The starting design is an 88-residue minibinder that lays its first helix across a largely helical site on a transcriptional regulator from Dyadobacter.

Target sequence: MAKIKGAHTLKETDIKSMIRKGEISSELELERASLAARFLRLQGEDQPELAALEQQLSTLIRDYESTNWADFKLVTEKQVKDSNLAEKLAAREFKFYKQRRELIIQTLKQNGLNQNDLSAILAHSKSYTSELLNGIRSFSMNDLVIIHKLFKIKLEDLIFTEITPDVELRIRETFEKAAENTSKSKKPAQVTSLMKALYS

Starting binder sequence: MRRRDDDFDRRRDDDDDDEDKRLLLQLLALERFLFRVERRDGFRDFGEFRSLFKEFDNAGAEKRREIFERLLEEFREFLEELERRRRR

This is the structural model for those sequences.
Amino acid sequence: MAKIKGAHTLKETDIKSMIRKGEISSELELERASLAARFLRLQGEDQPELAALEQQLSTLIRDYESTNWADFKLVTEKQVKDSNLAEKLAAREFKFYKQRRELIIQTLKQNGLNQNDLSAILAHSKSYTSELLNGIRSFSMNDLVIIHKLFKIKLEDLIFTEITPDVELRIRETFEKAAENTSKSKKPAQVTSLMKALYS
Amino acid sequence: MRRRDDDFDRRRDDDDDDEDKRLLLQLLALERFLFRVERRDGFRDFGEFRSLFKEFDNAGAEKRREIFERLLEEFREFLEELERRRRR
């Protein structure tokens, strides 16, 4: 199966993209999939499409856990630490998207609009719009810009902005390599200021 | 089911010290796994684990090894039950 083009873009995680990827390959992906599976289970026993998605996620989760968590003698300190960090980040992501959904729905209601009106505004089907609101699919950048402009919802309330630990590490390593290559001057204060910006 | 990491004393010089650190790590890993299953699946049949965690907390080093072996046995049975539920 070919990799999905655009894996290098900043994009929110959605349920169908996890399933399309076909495997969980990190503690963060495990925690995201776990929260999504619970969400689908709680959404309704009488929605067969959601039940099918939940079963697909559960298969991915089972495969990862049977490989990485079945023998605790093999679990490393790093793995436990990665799991703890992943849980916290995934929980903040999940809470953010839940609050975003509520904010969009409430803002529509305050303007005398409903989800069908949103689907028409975004030029999506009613079912696709429902999937967007429930995190089964991701809003496009165009979708979020329309919502931002039309309803005056701040971009910070539409886009999750925390950097993952892997991305942070890559950035730190890049700065360290750049500092090693500078023969004349080192600008630690500029690097420190840039790194500080990642946490604001 | 909260577990604190109390192992800050690195002055111990024997093999029991290293074994104790490995047991604590394995316990943390087990707790981590169980917390995730509880959150995800709503699985609530953890009474034997809670009892054993309490025994572990109150026990000395030799008894802790014995208690952890019992935890691993319970965990193996739990994994079999989890697989049965997923295959339904």
């Amino acid at each position: 199966m070919a990799k999905i083009k655009g894996a290098h873009t900043l994009k929110e995680t959605d349920i169908k993209s996890m399933i399309r990827k076909g495997e969980i390959s990190s503690e963060l992906e495990l925690e995201r999939a776990s929260l999504a599976a619970r969400f689908l289970r709680l959404q309704g026993e009488d929605q067969p499409e959601l039940a099918a998605l939940e079963q697909q996620l559960s298969t991915l989760i089972r495969d990862y856990e049977s490989t990485n968590w079945a023998d605790f003698k093999l679990v490393t300190e790093k793995q436990v630490k990665d799991s703890n960090l992943a849980e916290k980040l995934a929980a903040r992501e999940f809470k953010f998207y839940k609050q975003r959904r509520e904010l969009i729905i409430q803002t529509l209601k305050q303007n005398g609009l409903n989800q069908n009106d949103l689907s028409a505004i975004l030029a999506h089907s009613k079912s696709y719009t429902s999937e967007l609101l429930n995190g089964i699919r991701s809003f496009s950048m165009n979708d979020l810009v329309i919502i931002h402009k039309l309803f005056k919802i701040k971009l910070e309330d539409l886009i999750f902005t925390e950097i993952t630990p892997d991305v942070e590490l890559r950035i730190r390593e890049t700065f360290e390599k750049a500092a090693e290559n500078t023969s004349k001057s080192k600008k630690p204060a500029q690097v420190t200021s840039l790194m500080k910006a990642l946490y604001s | 089911m909260r577990r604190r990491d109390d192992d800050f004393d690195r002055r111990r010089d024997d093999d029991d010290d290293d074994e104790d650190k490995r047991l604590l790590l394995q316990l943390l890993a087990l707790e981590r796994f169980l917390f995730r299953v509880e959150r995800r699946d709503g699985f609530r049949d953890f009474g034997e684990f809670r009892s054993l965690f309490k025994e572990f907390d109150n026990a000395g080093a030799e008894k802790r090894r014995e208690i952890f072996e019992r935890l691993l046995e319970e965990f193996r049975e739990f994994l079999e039950e989890l697989e049965r539920r997923r295959r339904r």

Binder A29, L30 and F33 cover a hydrophobic patch formed by target W69, F72 and V75. Beside it, binder R32, R36, R39 and R40 pair with the target's acidic E31, E65 and E87. All structures and binding outcomes here are computed, with no affinity measurement behind them. Each design makes swaps in the binder and is compared with the parent sequence, the best one so far.

## Design 1: L25M/R32Y

After L25M/R32Y, the binder is predicted to hold the target far more loosely than the parent sequence does. No reliable pose emerges. Tyrosine cannot reproduce R32's salt bridges to target E31 and E87, but the change at L25, which lay against target T76, E77 and V80, may also contribute.

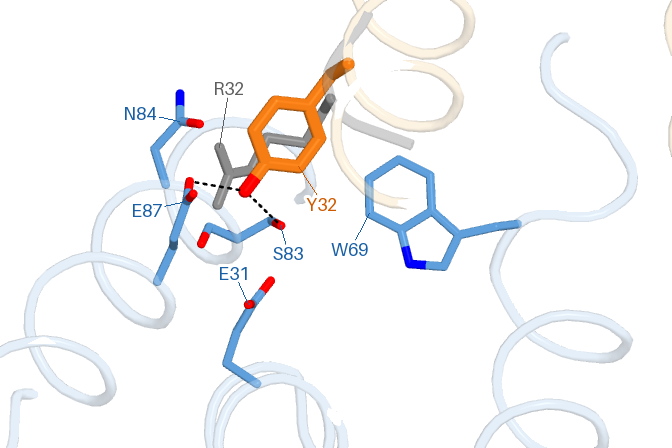
R32Y beside target E31, W69, S83, N84 and E87, with the old side chain gray, the new orange and target residues blue. Each close-up shows one of several predicted models, with close polar atoms joined by dashes; the text follows the consensus of the predictions, so the two can differ.

## Design 2: L30I/R39N

The complex bearing L30I/R39N is predicted to be looser. Binder I30 still touches target F72, whereas the short, neutral N39 gives up salt bridges to target E31 and E87, the likelier cost. Binder R32 also loses its pairing with E87.

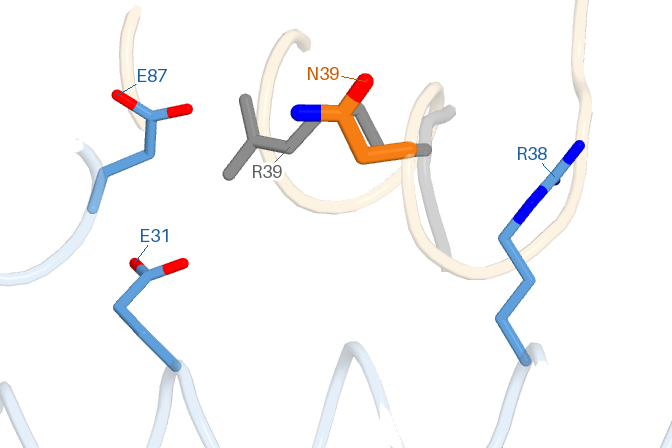
R39N with target E31, R38 and E87.

## Design 3: L25I/R50E

L25I/R50E merits a look because it improves predicted binding. Binder I25 keeps only target E77 of leucine's partners, and position 50 has no lasting target contact before or after, so the contacts do not explain the gain. Both swaps enter the parent sequence.

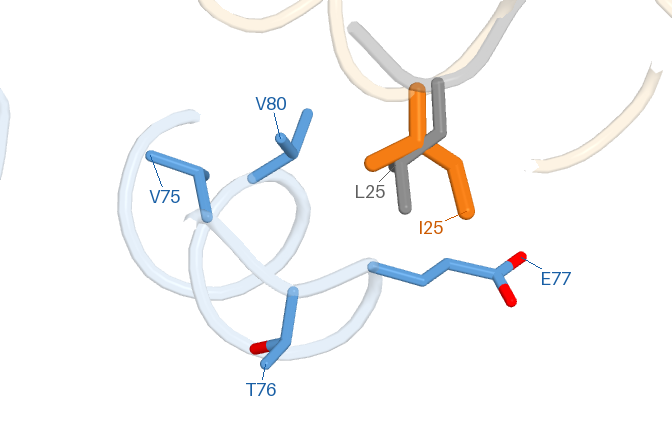
L25I with target V75, T76, E77 and V80.

## Design 4: R40L/R86H

R40L/R86H seems highly unfavorable to modelled binding. Binder L40 still meets target I61 but loses the contact with S34 and the salt bridge to E65. Binder H86 eases a like-charge encounter with target R62, which suggests that the damage comes mainly from position 40.

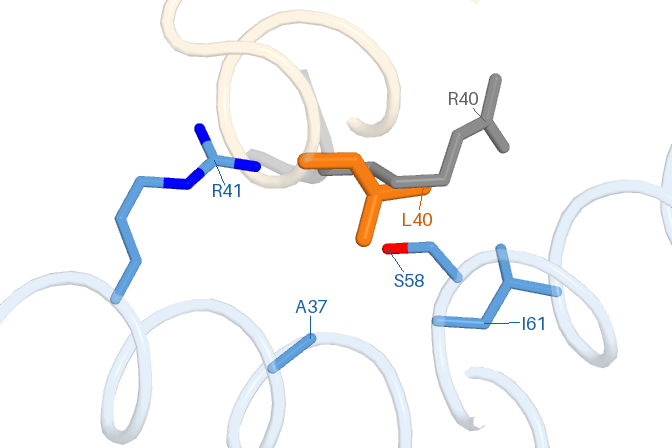
R40L near target A37, R41, S58 and I61, with the old binder laid onto the new pose.

## Design 5: A29Q/E69Q

The binder is altered by A29Q/E69Q, and its predicted grip loosens greatly. The model finds no dependable placement. Binder A29 nestles among target W69, F72 and V75, where a longer, polar glutamine probably fits badly; binder E69 only grazed target K73.

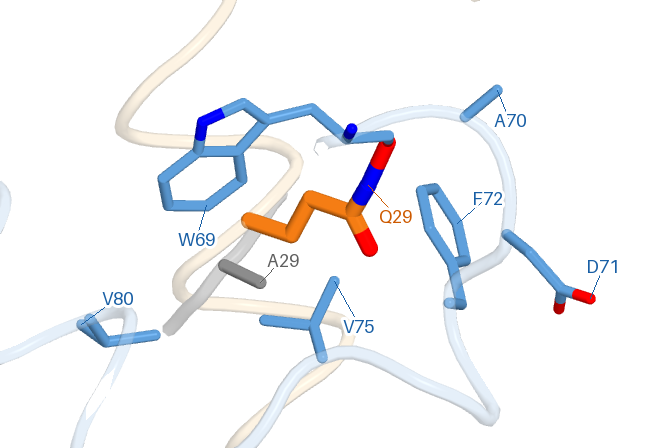
A29Q among target W69, A70, D71, F72, V75 and V80.

## Design 6: Q26R/L72F

With Q26R/L72F, the binder is expected to hold on more loosely than the parent sequence. Binder R26 retains contact with target F72 and K73, though it brings positive charge near that lysine. The new phenylalanine loses leucine's contact with target F72, and binder R39 loses its bridge to target E31. Either swap could be responsible.

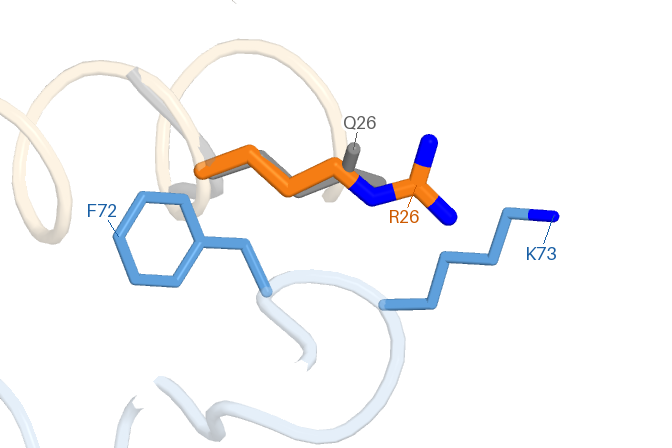
Q26R with target F72 and K73.

## Design 7: K21R/R36M

The complex formed with K21R/R36M is likely much looser, by prediction. Binder R21 preserves the salt bridge to target E77. Binder M36 rests against target L30 and E31 but cannot pair with E31 and E65 as arginine did, so the missing charge is the probable cause.

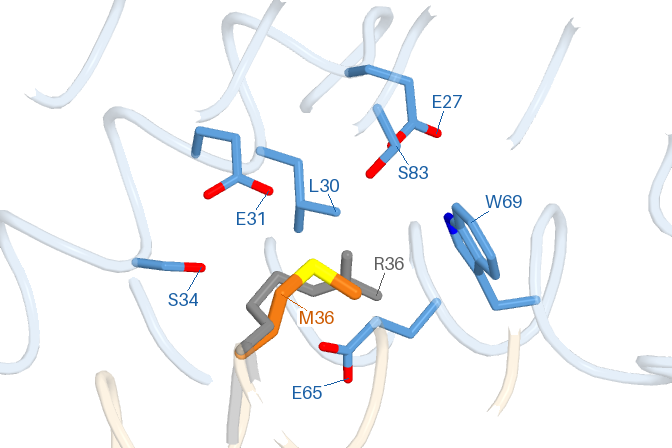
R36M with target E27, L30, E31, S34, E65, W69 and S83.

## Design 8: A29V/F33W

A29V/F33W is notable for impairing predicted binding. Both residues keep their partners, and binder W33 adds a hydrogen bond to the backbone of target W69. Binder R36, however, loses its bridge to target E31, perhaps because the extra bulk disturbs the neighboring fit.

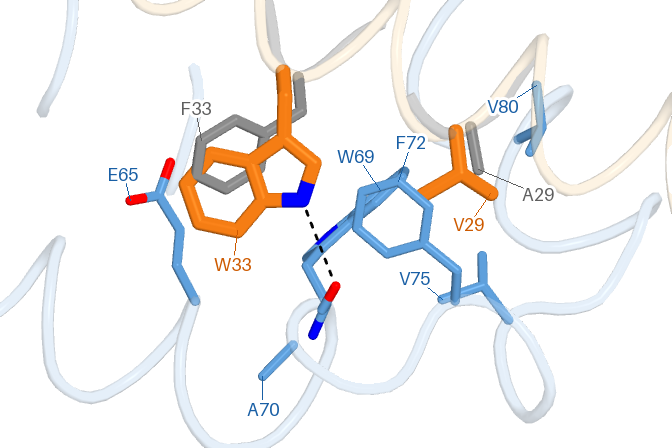
A29V/F33W with target E65, W69, A70, F72, V75 and V80.

## Design 9: R39M/E69Y

In the parent sequence, R39M/E69Y appears unfavorable to computed binding. Binder M39 trades salt bridges to target E31 and E87 for a backbone hydrogen bond to R38, while binder Y69 finds no stable partner. As with asparagine at 39, neighboring R32 sheds contacts, suggesting that these arginines support each other.

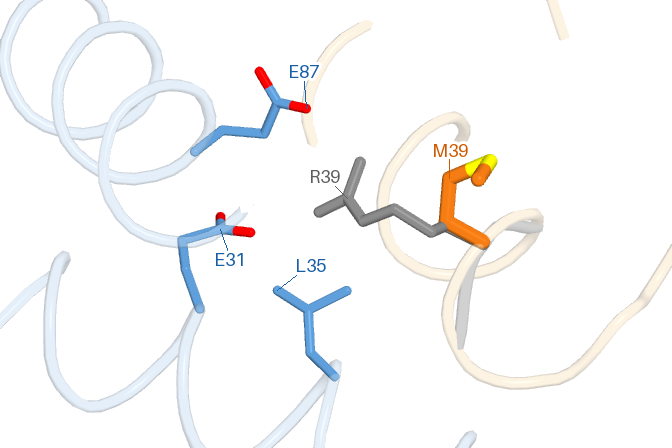
R39M with target E31, L35 and E87.

## Design 10: R36H/D41E

R36H/D41E alters the binder and loosens its predicted grip. Binder H36 hydrogen bonds to target E65 and S83 in place of arginine's salt bridges, and binder E41 loses aspartate's pairing with target R41. The pose shifts, taking binder Q26 away from target F72 and K73.

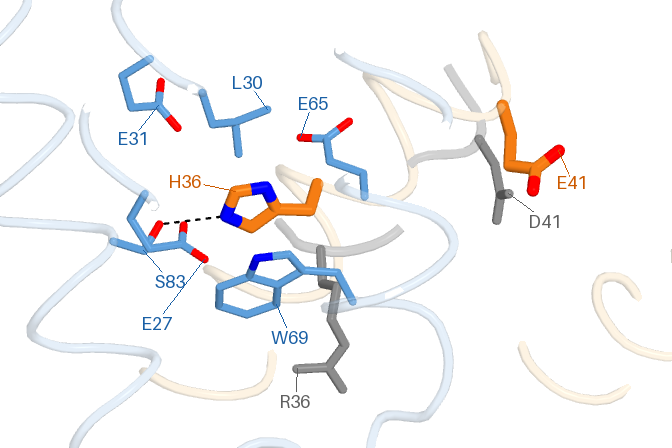
R36H/D41E near target E27, L30, E31, E65, W69 and S83, with the old binder laid onto the new pose.

## Design 11: R32I/R39W

After R32I/R39W, the binder is predicted to hold the target more tightly than the parent sequence does. Binder I32 keeps only the contact with target W69. Binder W39 lies against target L35 and R38 and makes backbone hydrogen bonds to R38 and R41. Both arginines' salt bridges disappear, but binder R3 moves in to engage target E31 and S83.

The gain may come from adding hydrophobic contact while another arginine serves the polar site, although neither swap is tested alone. Both are carried into the parent sequence.

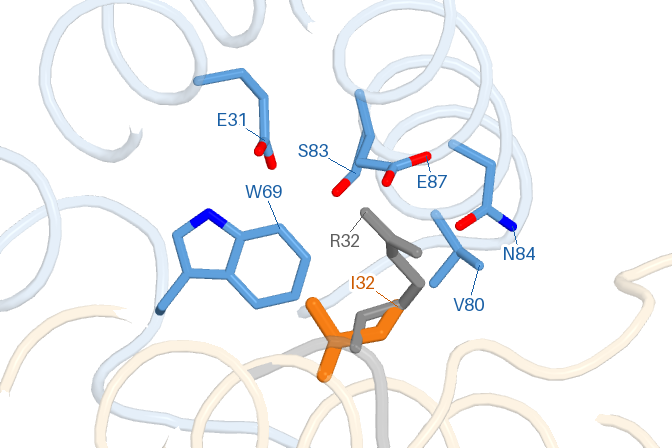
R32I with target E31, W69, V80, S83, N84 and E87.

## Design 12: A29W/F33E

The modelled complex bearing A29W/F33E is likely far looser. No convincing pose is found. Tryptophan probably overfills the space at binder position 29, while glutamate replaces an aromatic ring lying on target W69 and F72 with negative charge near target E65.

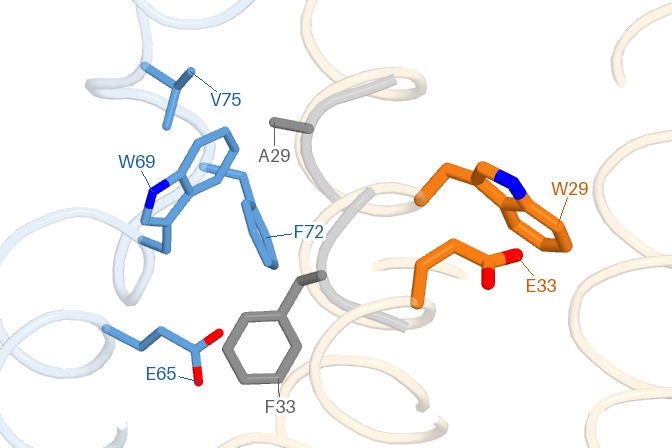
A29W/F33E near target E65, W69, F72 and V75, with the variant laid onto the earlier design's pose.

## Design 13: L28R/E69S

L28R/E69S is of interest because it leaves predicted binding about the same. Binder R28 only brushes target V80, on which leucine rested, and binder S69 drops a salt bridge to target K73. Binder R4 takes over from R3 at target E31 and S83. The lost contacts seem dispensable, and the parent sequence is retained.

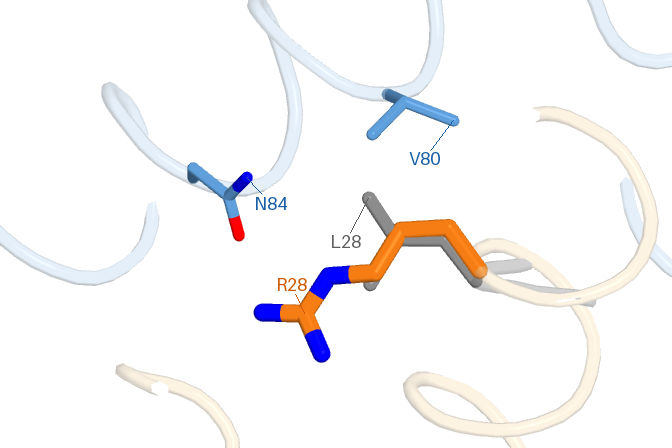
L28R with target V80 and N84.

## Design 14: W39F/L82V

W39F/L82V seems unfavorable to predicted binding. Binder F39 still covers target L35 and R38 but loses the backbone hydrogen bond to R41, and binder R3 lets go of target E31 and S83. Position 82 has no persistent target contact, so the smaller ring is the likelier cause.

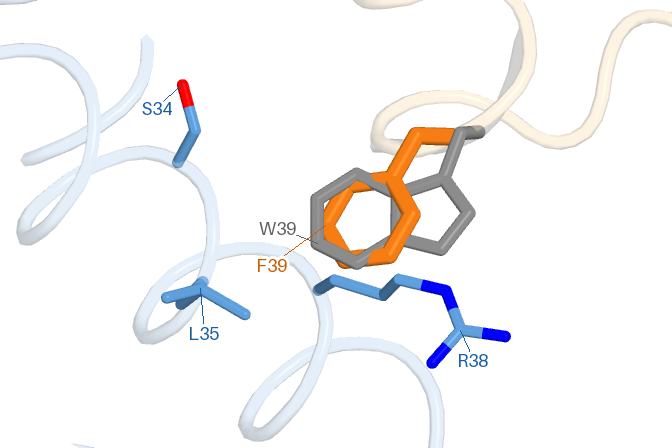
W39F with target S34, L35 and R38.

## Design 15: R3N/A29F

The binder is changed by R3N/A29F, and its computed grip becomes much weaker. It has no trustworthy pose. Asparagine lacks the charge that paired binder R3 with target E31, and phenylalanine probably crowds target W69, F72 and V75. The two effects cannot be separated.

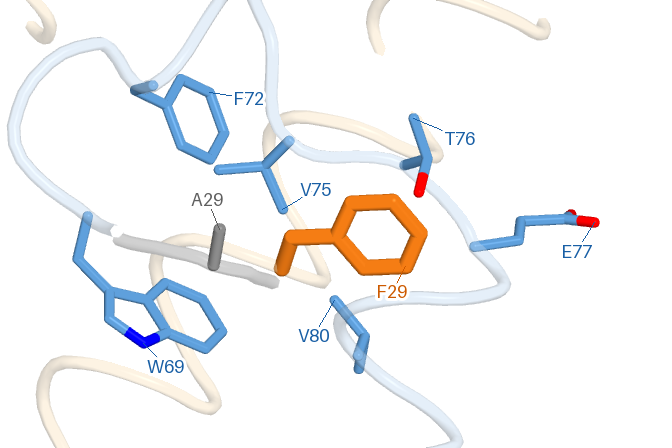
A29F with target W69, F72, V75, T76, E77 and V80.

## Design 16: R36Q/E69I

With R36Q/E69I, the binder is expected to hold on far more loosely than the parent sequence. Its placement is uncertain. Both swaps remove salt bridges, but binder E69's link to target K73 was given up harmlessly in design 13. That points to the loss of R36's pairing with target E31 and E65.

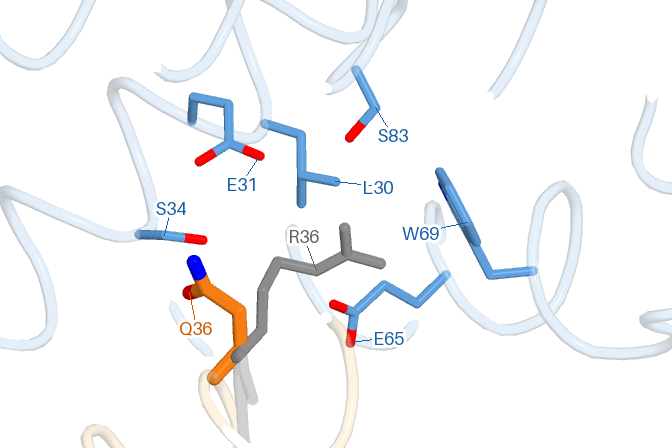
R36Q near target L30, E31, S34, E65, W69 and S83, with the variant laid onto the earlier design's pose.

## What the target asks of a binder

Design 11 is the best overall, carrying L25I/R32I/R39W/R50E. It is predicted to bind far better than the starting design, with a confidently modelled interface.

Final binder sequence: MRRRDDDFDRRRDDDDDDEDKRLLIQLLALEIFLFRVEWRDGFRDFGEFESLFKEFDNAGAEKRREIFERLLEEFREFLEELERRRRR

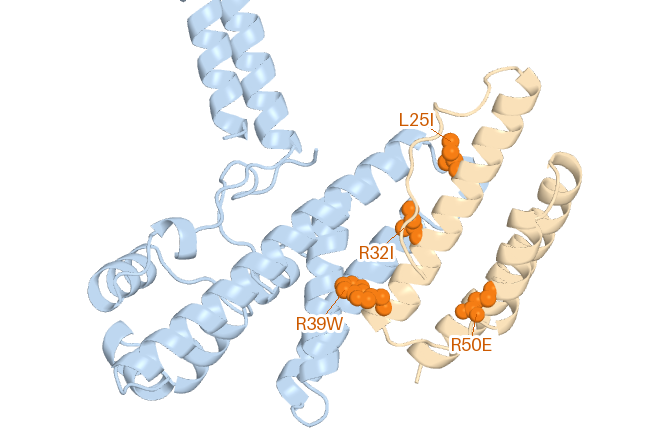
The whole final complex, with the target pale blue, the binder pale orange and side chains that differ from the start as orange spheres.

Because swaps came in pairs, each preference is an inference. The predictions favor a first helix that covers target W69, F72 and V75 with a small alanine at binder position 29, phenylalanine at 33 and an aliphatic residue at 30. They also favor arginine at 36, between target E31 and E65, and at 40, reaching E65 and S34.

Tryptophan at binder position 39, against target L35 and R38, is favored together with isoleucine at 32, while an arginine near the binder's N terminus serves target E31 and S83. Binder positions 28 and 69 appear more tolerant. The changes to avoid are enlarging position 29, putting an acid at 33, removing the charge at 36 or 40, and placing a smaller neutral residue at 39.